Target, a death domain-containing protein from the sponge Amphimedon queenslandica: MASFGAISILYGRTLNIGDLDEVIALLERHNYSKASYNRLGLRLKISQNTLEKIKKDYREVDPCFTECLASWLRKADGVKKPTIGTLIAALRGIGENAVADGIDRERQ

Starting binder, a nanobody: EVQLQASGGGLVQAGGSLRLSCAASGSIGNIIHLAWYRQSPGKERELVAKSISGVTISADSVKGRFTISNDAAKNTVDLQMNSLKPEDTAVYYCNAFYRVIVGGQLGYAYVWGQGTQVTVSS

Computed backbone of the complex, before any changes:
Amino acid sequence: MASFGAISILYGRTLNIGDLDEVIALLERHNYSKASYNRLGLRLKISQNTLEKIKKDYREVDPCFTECLASWLRKADGVKKPTIGTLIAALRGIGENAVADGIDRERQ
Amino acid sequence: EVQLQASGGGLVQAGGSLRLSCAASGSIGNIIHLAWYRQSPGKERELVAKSISGVTISADSVKGRFTISNDAAKNTVDLQMNSLKPEDTAVYYCNAFYRVIVGGQLGYAYVWGQGTQVTVSS
């Protein structure tokens, strides 16, 4: 199965861990800088303690970013409703407006 | 594009072990994840284990028993299955998610290997 320039089934529903690879791809195609994963995680309501453990366990940016998103999709730290809408809002909250705009345009 | 070749299935007694192997070829540098899924008759296909960016994700039902591992030199992903139970009986599928460029545009594709049958007898 191949998909190009996502018509994504991610929109309009609560996401889960099975959506991880498509969320990573979505951020990548809109040029999200993975280095800001800690700030993004905080805005997604992942606790600082969880983010510190991730950094200690994985060290490198790519796996840290991946585990941060995985934690969010697993609803760690009391995260209630992981959605593309909450992701867009978090991206805007950390100043990644171009990324948020790109994802928002793809949704439409 | 990426092609996957799965192998290693078979018949085994409960408590035994099997090792599944999935060999990737083609545009392997573009692989985002390699995963194993399984499907039992009458049930939906389910994730068994996934390796993505150095992070391993496993189904709760196999944690502690199954280990996914990559061999970059051979471009393979293996699933070591220990302490097998009859409920592990299924067709196992290797899966990759990878980047493609078509017409200068970045896209993504899934590819599935052929299934390999694992049967665990009591």

The site is mostly helical. The binder's CDR1 meets target Asp21, while CDR2 lies against Ile17, Leu20, Tyr58, Pro63, Thr66 and Glu67. CDR3 covers the target's Asp21, Glu22, Ala25, Glu28 and Arg29 and reaches its N-terminal loop. Numbering is sequential along each chain rather than by an antibody scheme, and every swap is in the binder. All structures and binding effects come from computer models, not measurements.

## Trial 1: Positions 100 and 108

With Val100Lys and Tyr108Lys introduced, the binder's predicted affinity falls sharply. In CDR3, Val100 has no steady contact, but Tyr108 packs against target Ala25 and Arg29 and hydrogen-bonds to Ser3, Ala25 and Glu28. The variant cannot be placed reliably. Trading a ring for a positive charge beside Arg29 may hurt, though the swaps cannot be judged separately.

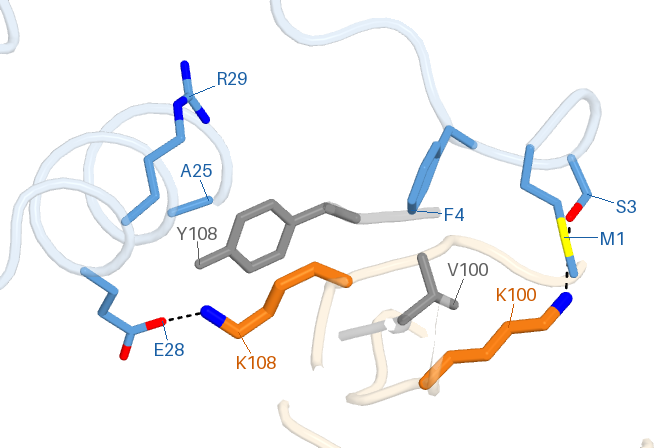
Tyr108Lys and Val100Lys near target Phe4, Ala25, Glu28 and Arg29, with old side chains gray, new ones orange and target residues blue. Dashes in these pictures mark polar contacts in a single prediction; the text follows the consensus of the predictions, so the two can differ.

## Trial 2: Position 52

With Ile52Lys, the binder is expected to bind far less tightly. Ile52, in CDR2, rests on target Leu20 and Thr66, and the lysine variant has no dependable binding mode. A charged group probably suits this largely nonpolar patch poorly.

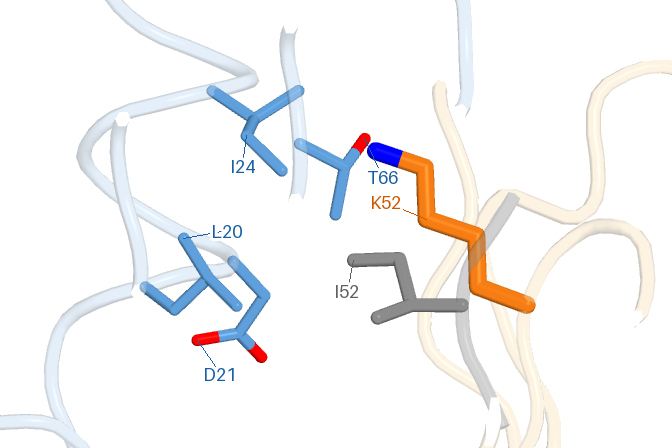
Ile52Lys, overlaid on the earlier pose, with target Leu20, Asp21, Ile24 and Thr66.

## Trial 3: Positions 55 and 110

Under Val55Ala and Tyr110Arg, predicted binding is much worse. Val55 in CDR2 nestles among target Tyr58, Pro63, Thr66 and Glu67, and Tyr110 in CDR3 hydrogen-bonds to target Asp21 and Glu22. Arginine might seem suited to those acids, yet no convincing complex emerges. Alanine may underfill the space at 55, but either swap could be responsible.

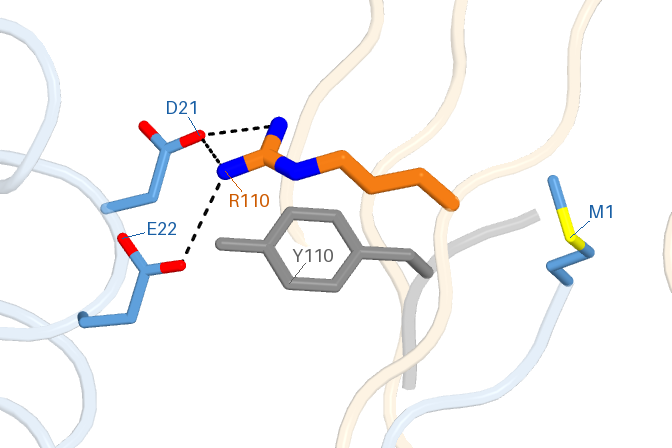
Tyr110Arg beside target Met1, Asp21 and Glu22.

## Trial 4: Positions 52, 108 and 110

With Ile52Leu, Tyr108Asn and Tyr110His introduced, predicted affinity falls. Leu52 keeps isoleucine's partners. Asn108 still touches target Ala25 and hydrogen-bonds to Arg29, but loses the tyrosine's hydrogen bonds, while His110 only grazes target Asp21 and Glu22. The thinner CDR3 contact is a plausible cause.

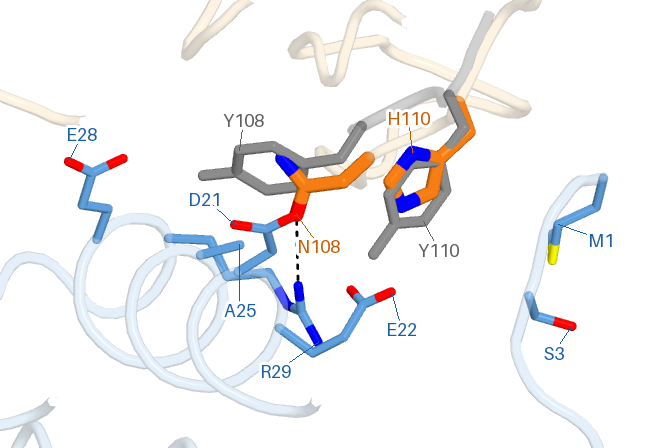
Tyr108Asn and Tyr110His with target Ser3, Asp21, Glu22, Ala25, Glu28 and Arg29.

## Trial 5: Positions 56 and 108

With Thr56Leu and Tyr108Phe, the binder is expected to bind more tightly. In CDR2, Leu56 brushes target Arg74, where threonine made no steady contact. Phe108 keeps the backbone hydrogen bond to target Ser3 and the packing on Ala25, but gives up the other tyrosine contacts. The hydroxyl thus appears dispensable, although the contacts do not explain the gain. This variant becomes the current lead.

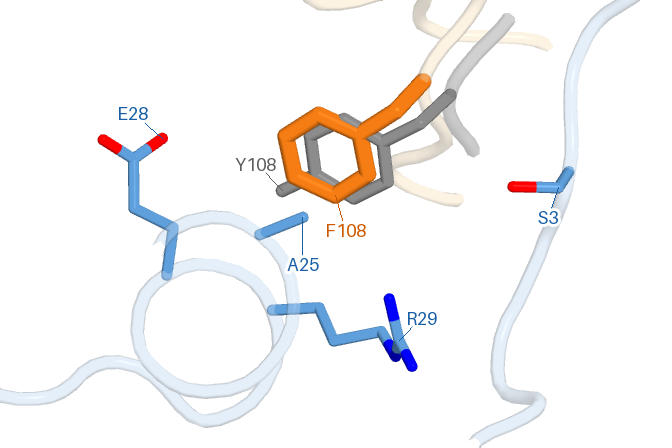
Tyr108Phe with target Ser3, Ala25, Glu28 and Arg29.

## Trial 6: Position 97

Under Phe97Tyr, modelled binding is much worse. Phe97 in CDR3 lies against target Asp21 and Ala25, and one added hydroxyl leaves the complex uncertain. The ring probably occupies a snug space with little room for a polar extension.

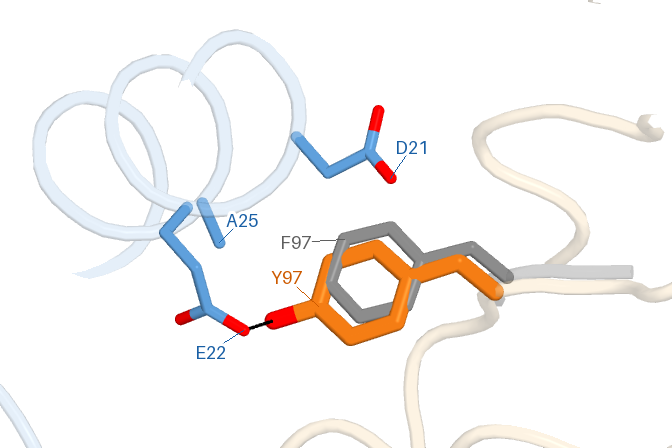
Phe97Tyr beside target Asp21, Glu22 and Ala25.

## Trial 7: Positions 53, 54 and 108

With Ser53Pro, Gly54Arg and Phe108Tyr introduced, predicted affinity drops steeply. In CDR2, Ser53 packed on target Asp62 and Gly54 grazed Tyr58, but neither replacement holds a contact. The binder shifts, and its Ile52 leaves target Leu20 and Thr66. Tyr108 regains its hydrogen bond to target Glu28 but loses the one to Ser3. Proline may distort CDR2, though it is not tested alone.

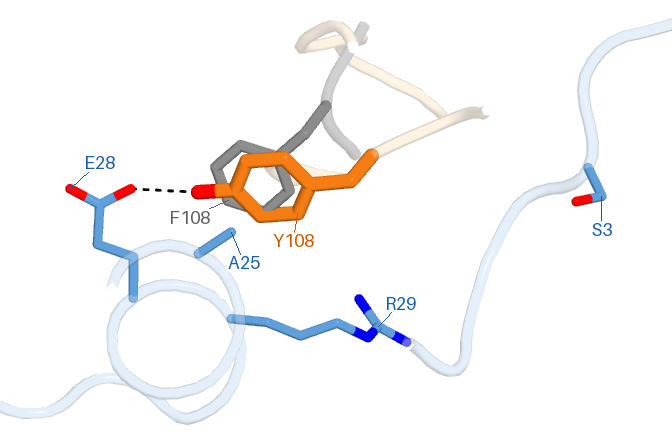
Phe108Tyr with target Ser3, Ala25, Glu28 and Arg29.

## Trial 8: Positions 97 and 106

With Phe97Leu and Leu106Ser, the binder is expected to bind much less tightly. Both swaps shrink CDR3 side chains that pack on the target, Phe97 on Asp21 and Ala25, and Leu106 on Glu28. No trustworthy pose results, perhaps because too much nonpolar surface is removed.

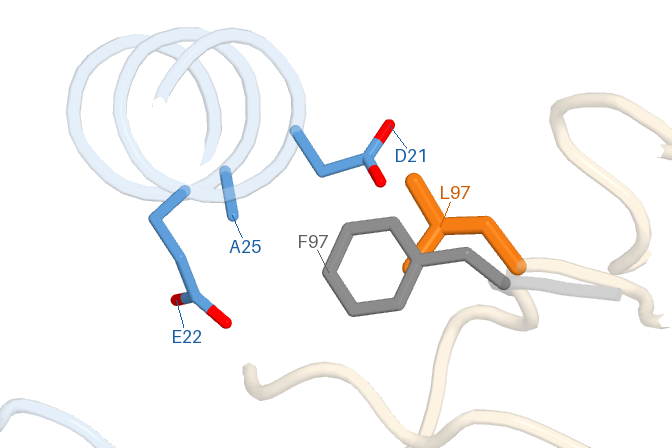
Phe97Leu, overlaid on the earlier pose, with target Asp21, Glu22 and Ala25.

## Trial 9: Positions 100 and 105

Under Val100Met and Gln105Ile, predicted binding is worse. In CDR3, Val100 lightly touches target Ala2 and Phe4, whereas methionine brushes only Ala2. Gln105 packs on target Phe4, which isoleucine scarcely reaches. Looser contact with that ring may explain the loss.

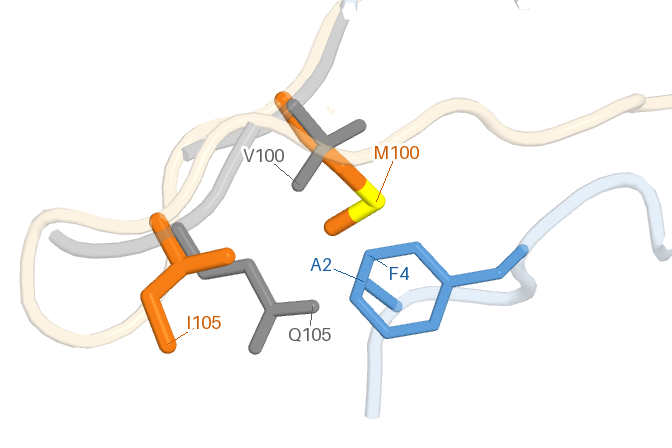
Val100Met and Gln105Ile near target Ala2 and Phe4.

## Trial 10: Position 54

With Gly54Arg introduced, predicted affinity rises. Glycine only skims target Tyr58, but arginine hydrogen-bonds to its backbone and packs on Pro63. The long side chain seems to extend the interface, and the setback in trial 7 probably involved the accompanying swaps. Arg54 joins the current lead.

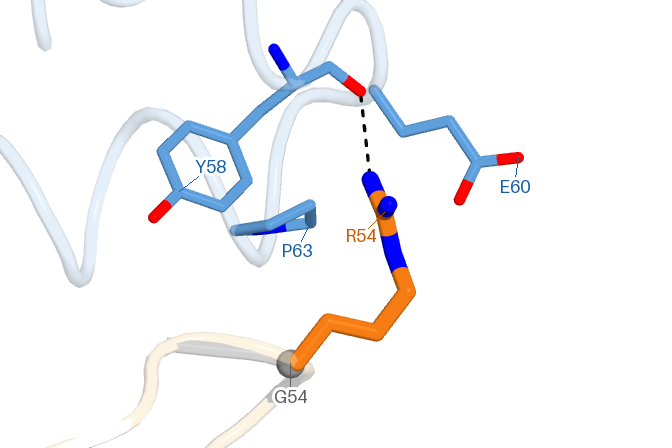
Gly54Arg with target Tyr58, Glu60 and Pro63.

## Trial 11: Positions 50, 55 and 106

With Lys50Arg, Val55Ile and Leu106Lys, the binder is expected to bind far less tightly. In the current lead, Lys50 forms a salt bridge with target Asp21, Val55 sits among Tyr58, Pro63, Thr66 and Glu67, and Leu106 rests on Glu28. The variant cannot be positioned with confidence. Both CDR2 swaps preserve chemistry but add bulk, so crowding is one possibility.

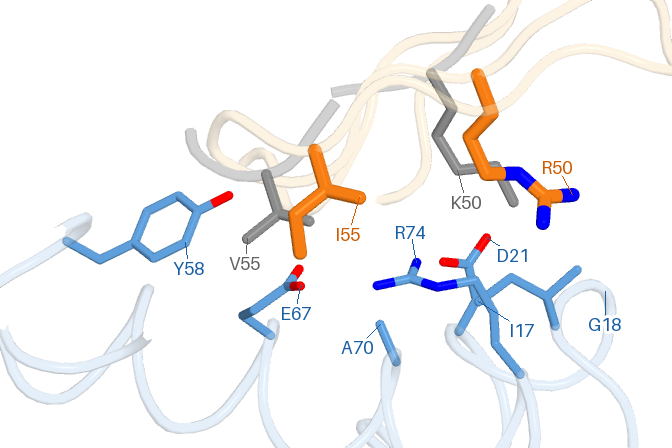
Val55Ile and Lys50Arg with target Gly18, Asp21, Tyr58 and Glu67.

## Trial 12: Positions 55 and 97

Under Val55Ile and Phe97Ile, computed binding is much worse. These swaps alter the packing around target Pro63 and Thr66 and remove the ring from target Asp21 and Ala25, leaving no reliable pose. Both positions have featured in earlier losses, which suggests that shape matters here as well as hydrophobicity.

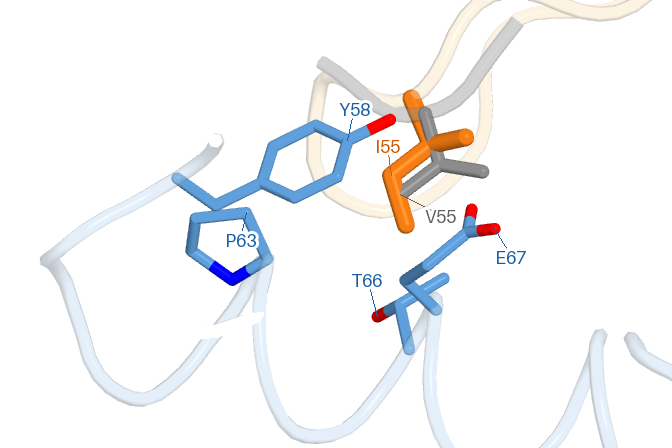
Val55Ile, overlaid on the earlier pose, with target Tyr58, Pro63, Thr66 and Glu67.

## Trial 13: Positions 52 and 110

With Ile52Val and Tyr110Ile introduced, predicted affinity falls. Val52 still packs on target Leu20 and Thr66, but Ile110 makes no steady contact where tyrosine hydrogen-bonded to target Glu22. The binder's Arg54 also loses its bond to target Tyr58. Which change matters most is unclear.

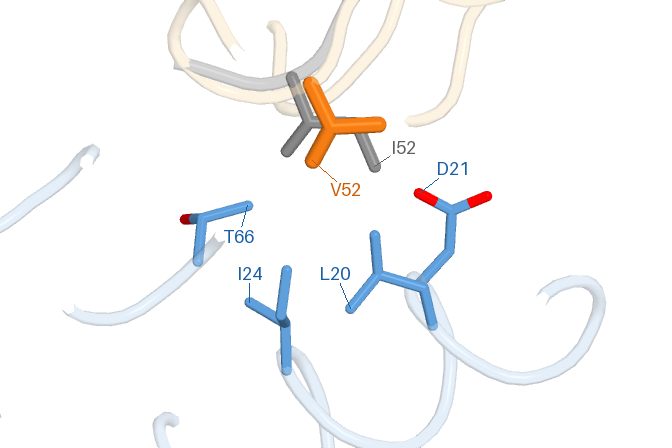
Ile52Val with target Leu20, Asp21, Ile24 and Thr66.

## Trial 14: Position 110

With Tyr110Pro, the binder is expected to bind far less tightly. The hydrogen bond to target Glu22 disappears and nothing replaces it. Proline also restricts the backbone and lacks an amide hydrogen, so it may disturb the shape of CDR3.

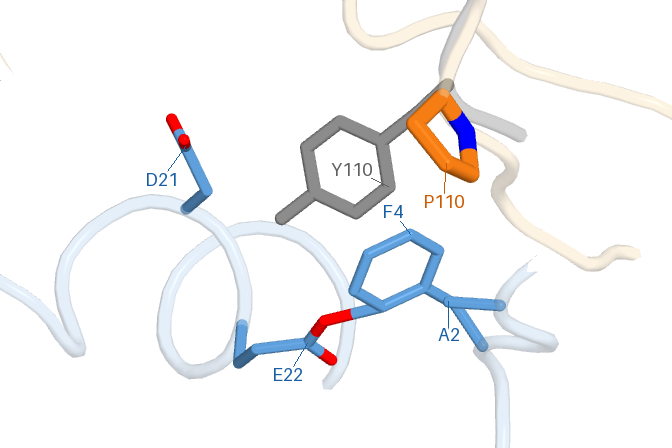
Tyr110Pro near target Ala2, Phe4, Asp21 and Glu22.

## Trial 15: Positions 33, 52 and 57

Under His33Ser, Ile52Val and Ile57Val, predicted binding is better. Ser33 in CDR1 keeps histidine's hydrogen bond and packing with target Asp21. Val52 retains target Leu20 and trades Thr66 for Asp21, while Val57 stays on target Ile17. The binder's Ile32 and Lys50 gain packing on target Asp21, and Lys50 bonds to the Gly18 backbone, although CDR2 loses contacts with target Tyr58 and Asp62. Together, the smaller side chains may let the binder settle closer around Asp21. All three enter the current lead.

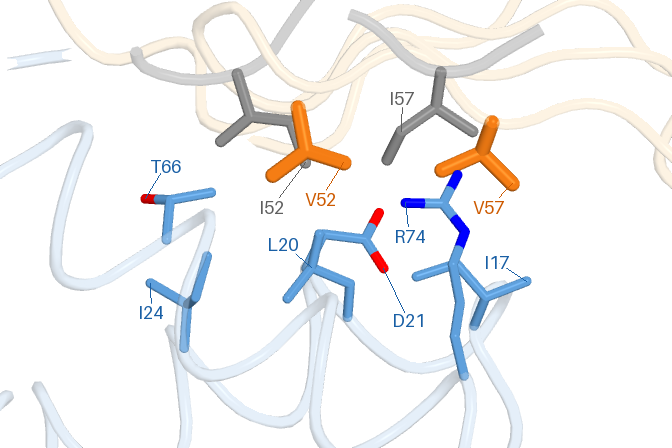
Ile52Val and Ile57Val with target Ile17, Leu20, Asp21 and Thr66.

## Trial 16: Positions 32 and 110

With Ile32Leu and Tyr110Leu introduced, predicted affinity rises. In CDR1, Ile32 packs only on target Asp21, whereas leucine also reaches Ile24 and Ala25. Leu110 gives up hydrogen bonds to target Ala2 and Glu22 and merely brushes Met1, so those bonds appear nonessential. The binder's Val52 and Val55 regain target Thr66 and Tyr58, respectively. Broader packing may account for the gain, though neither swap is isolated. Both pass into the current lead.

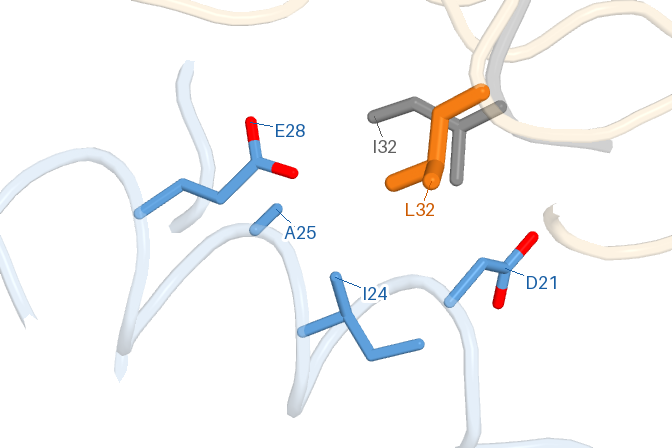
Ile32Leu with target Asp21, Ile24, Ala25 and Glu28.

## Trial 17: Positions 33 and 97

With Ser33Gly and Phe97Trp, the binder is expected to bind much less tightly. Gly33 loses serine's hold on target Asp21. The binder adopts a different pose, in which Trp97 meets target Asp62, Pro63 and Thr66 instead of Asp21, Glu22 and Ala25. The larger ring, the missing hydroxyl or both may undo the original fit.

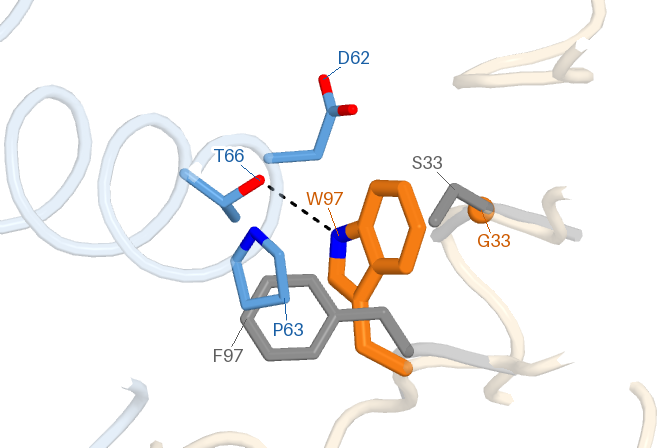
Phe97Trp and Ser33Gly, with the two models superimposed, near target Asp62, Pro63 and Thr66.

## What this target favors

The best design comes from trial 16 and carries Ile32Leu, His33Ser, Ile52Val, Gly54Arg, Thr56Leu, Ile57Val, Tyr108Phe and Tyr110Leu. It is predicted to bind far better than the starting nanobody, through a confidently modelled interface.

Its sequence: EVQLQASGGGLVQAGGSLRLSCAASGSIGNILSLAWYRQSPGKERELVAKSVSRVLVSADSVKGRFTISNDAAKNTVDLQMNSLKPEDTAVYYCNAFYRVIVGGQLGFALVWGQGTQVTVSS

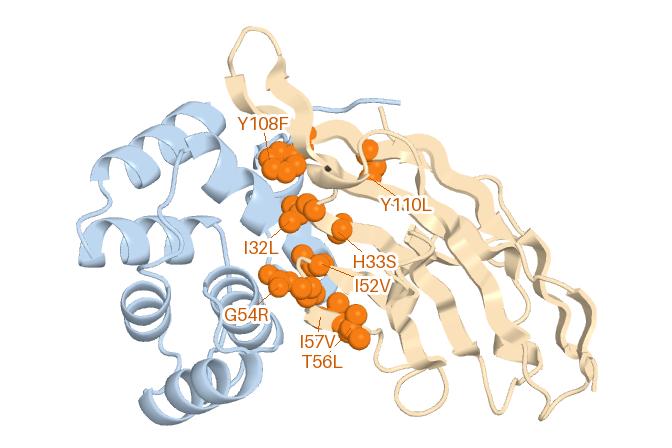
The final complex, with the target pale blue, the binder pale orange and side chains that differ from the start as orange spheres.

The predictions favor a close fit around target Asp21, with a hydrogen bond from binder Ser33, a salt bridge from Lys50, and packing from Leu32 and Phe97 that extends to target Ala25. In CDR2, they favor compact nonpolar side chains: Val52 on target Leu20 and Thr66, Val55 among Tyr58, Pro63, Thr66 and Glu67, and Val57 on Ile17. The long, positive Arg54 packs on target Pro63 and, in the final model, pairs with Glu60. In CDR3, Arg99 forms a salt bridge with target Glu28, while Leu106 and Phe108 supply nonpolar packing there.

The predictions argue against lysine at binder position 52, proline at 110 and tyrosine at 97. Every other replacement tried for Phe97, and each tried for Val55, also fares badly, though always alongside other swaps, so both residues are best kept.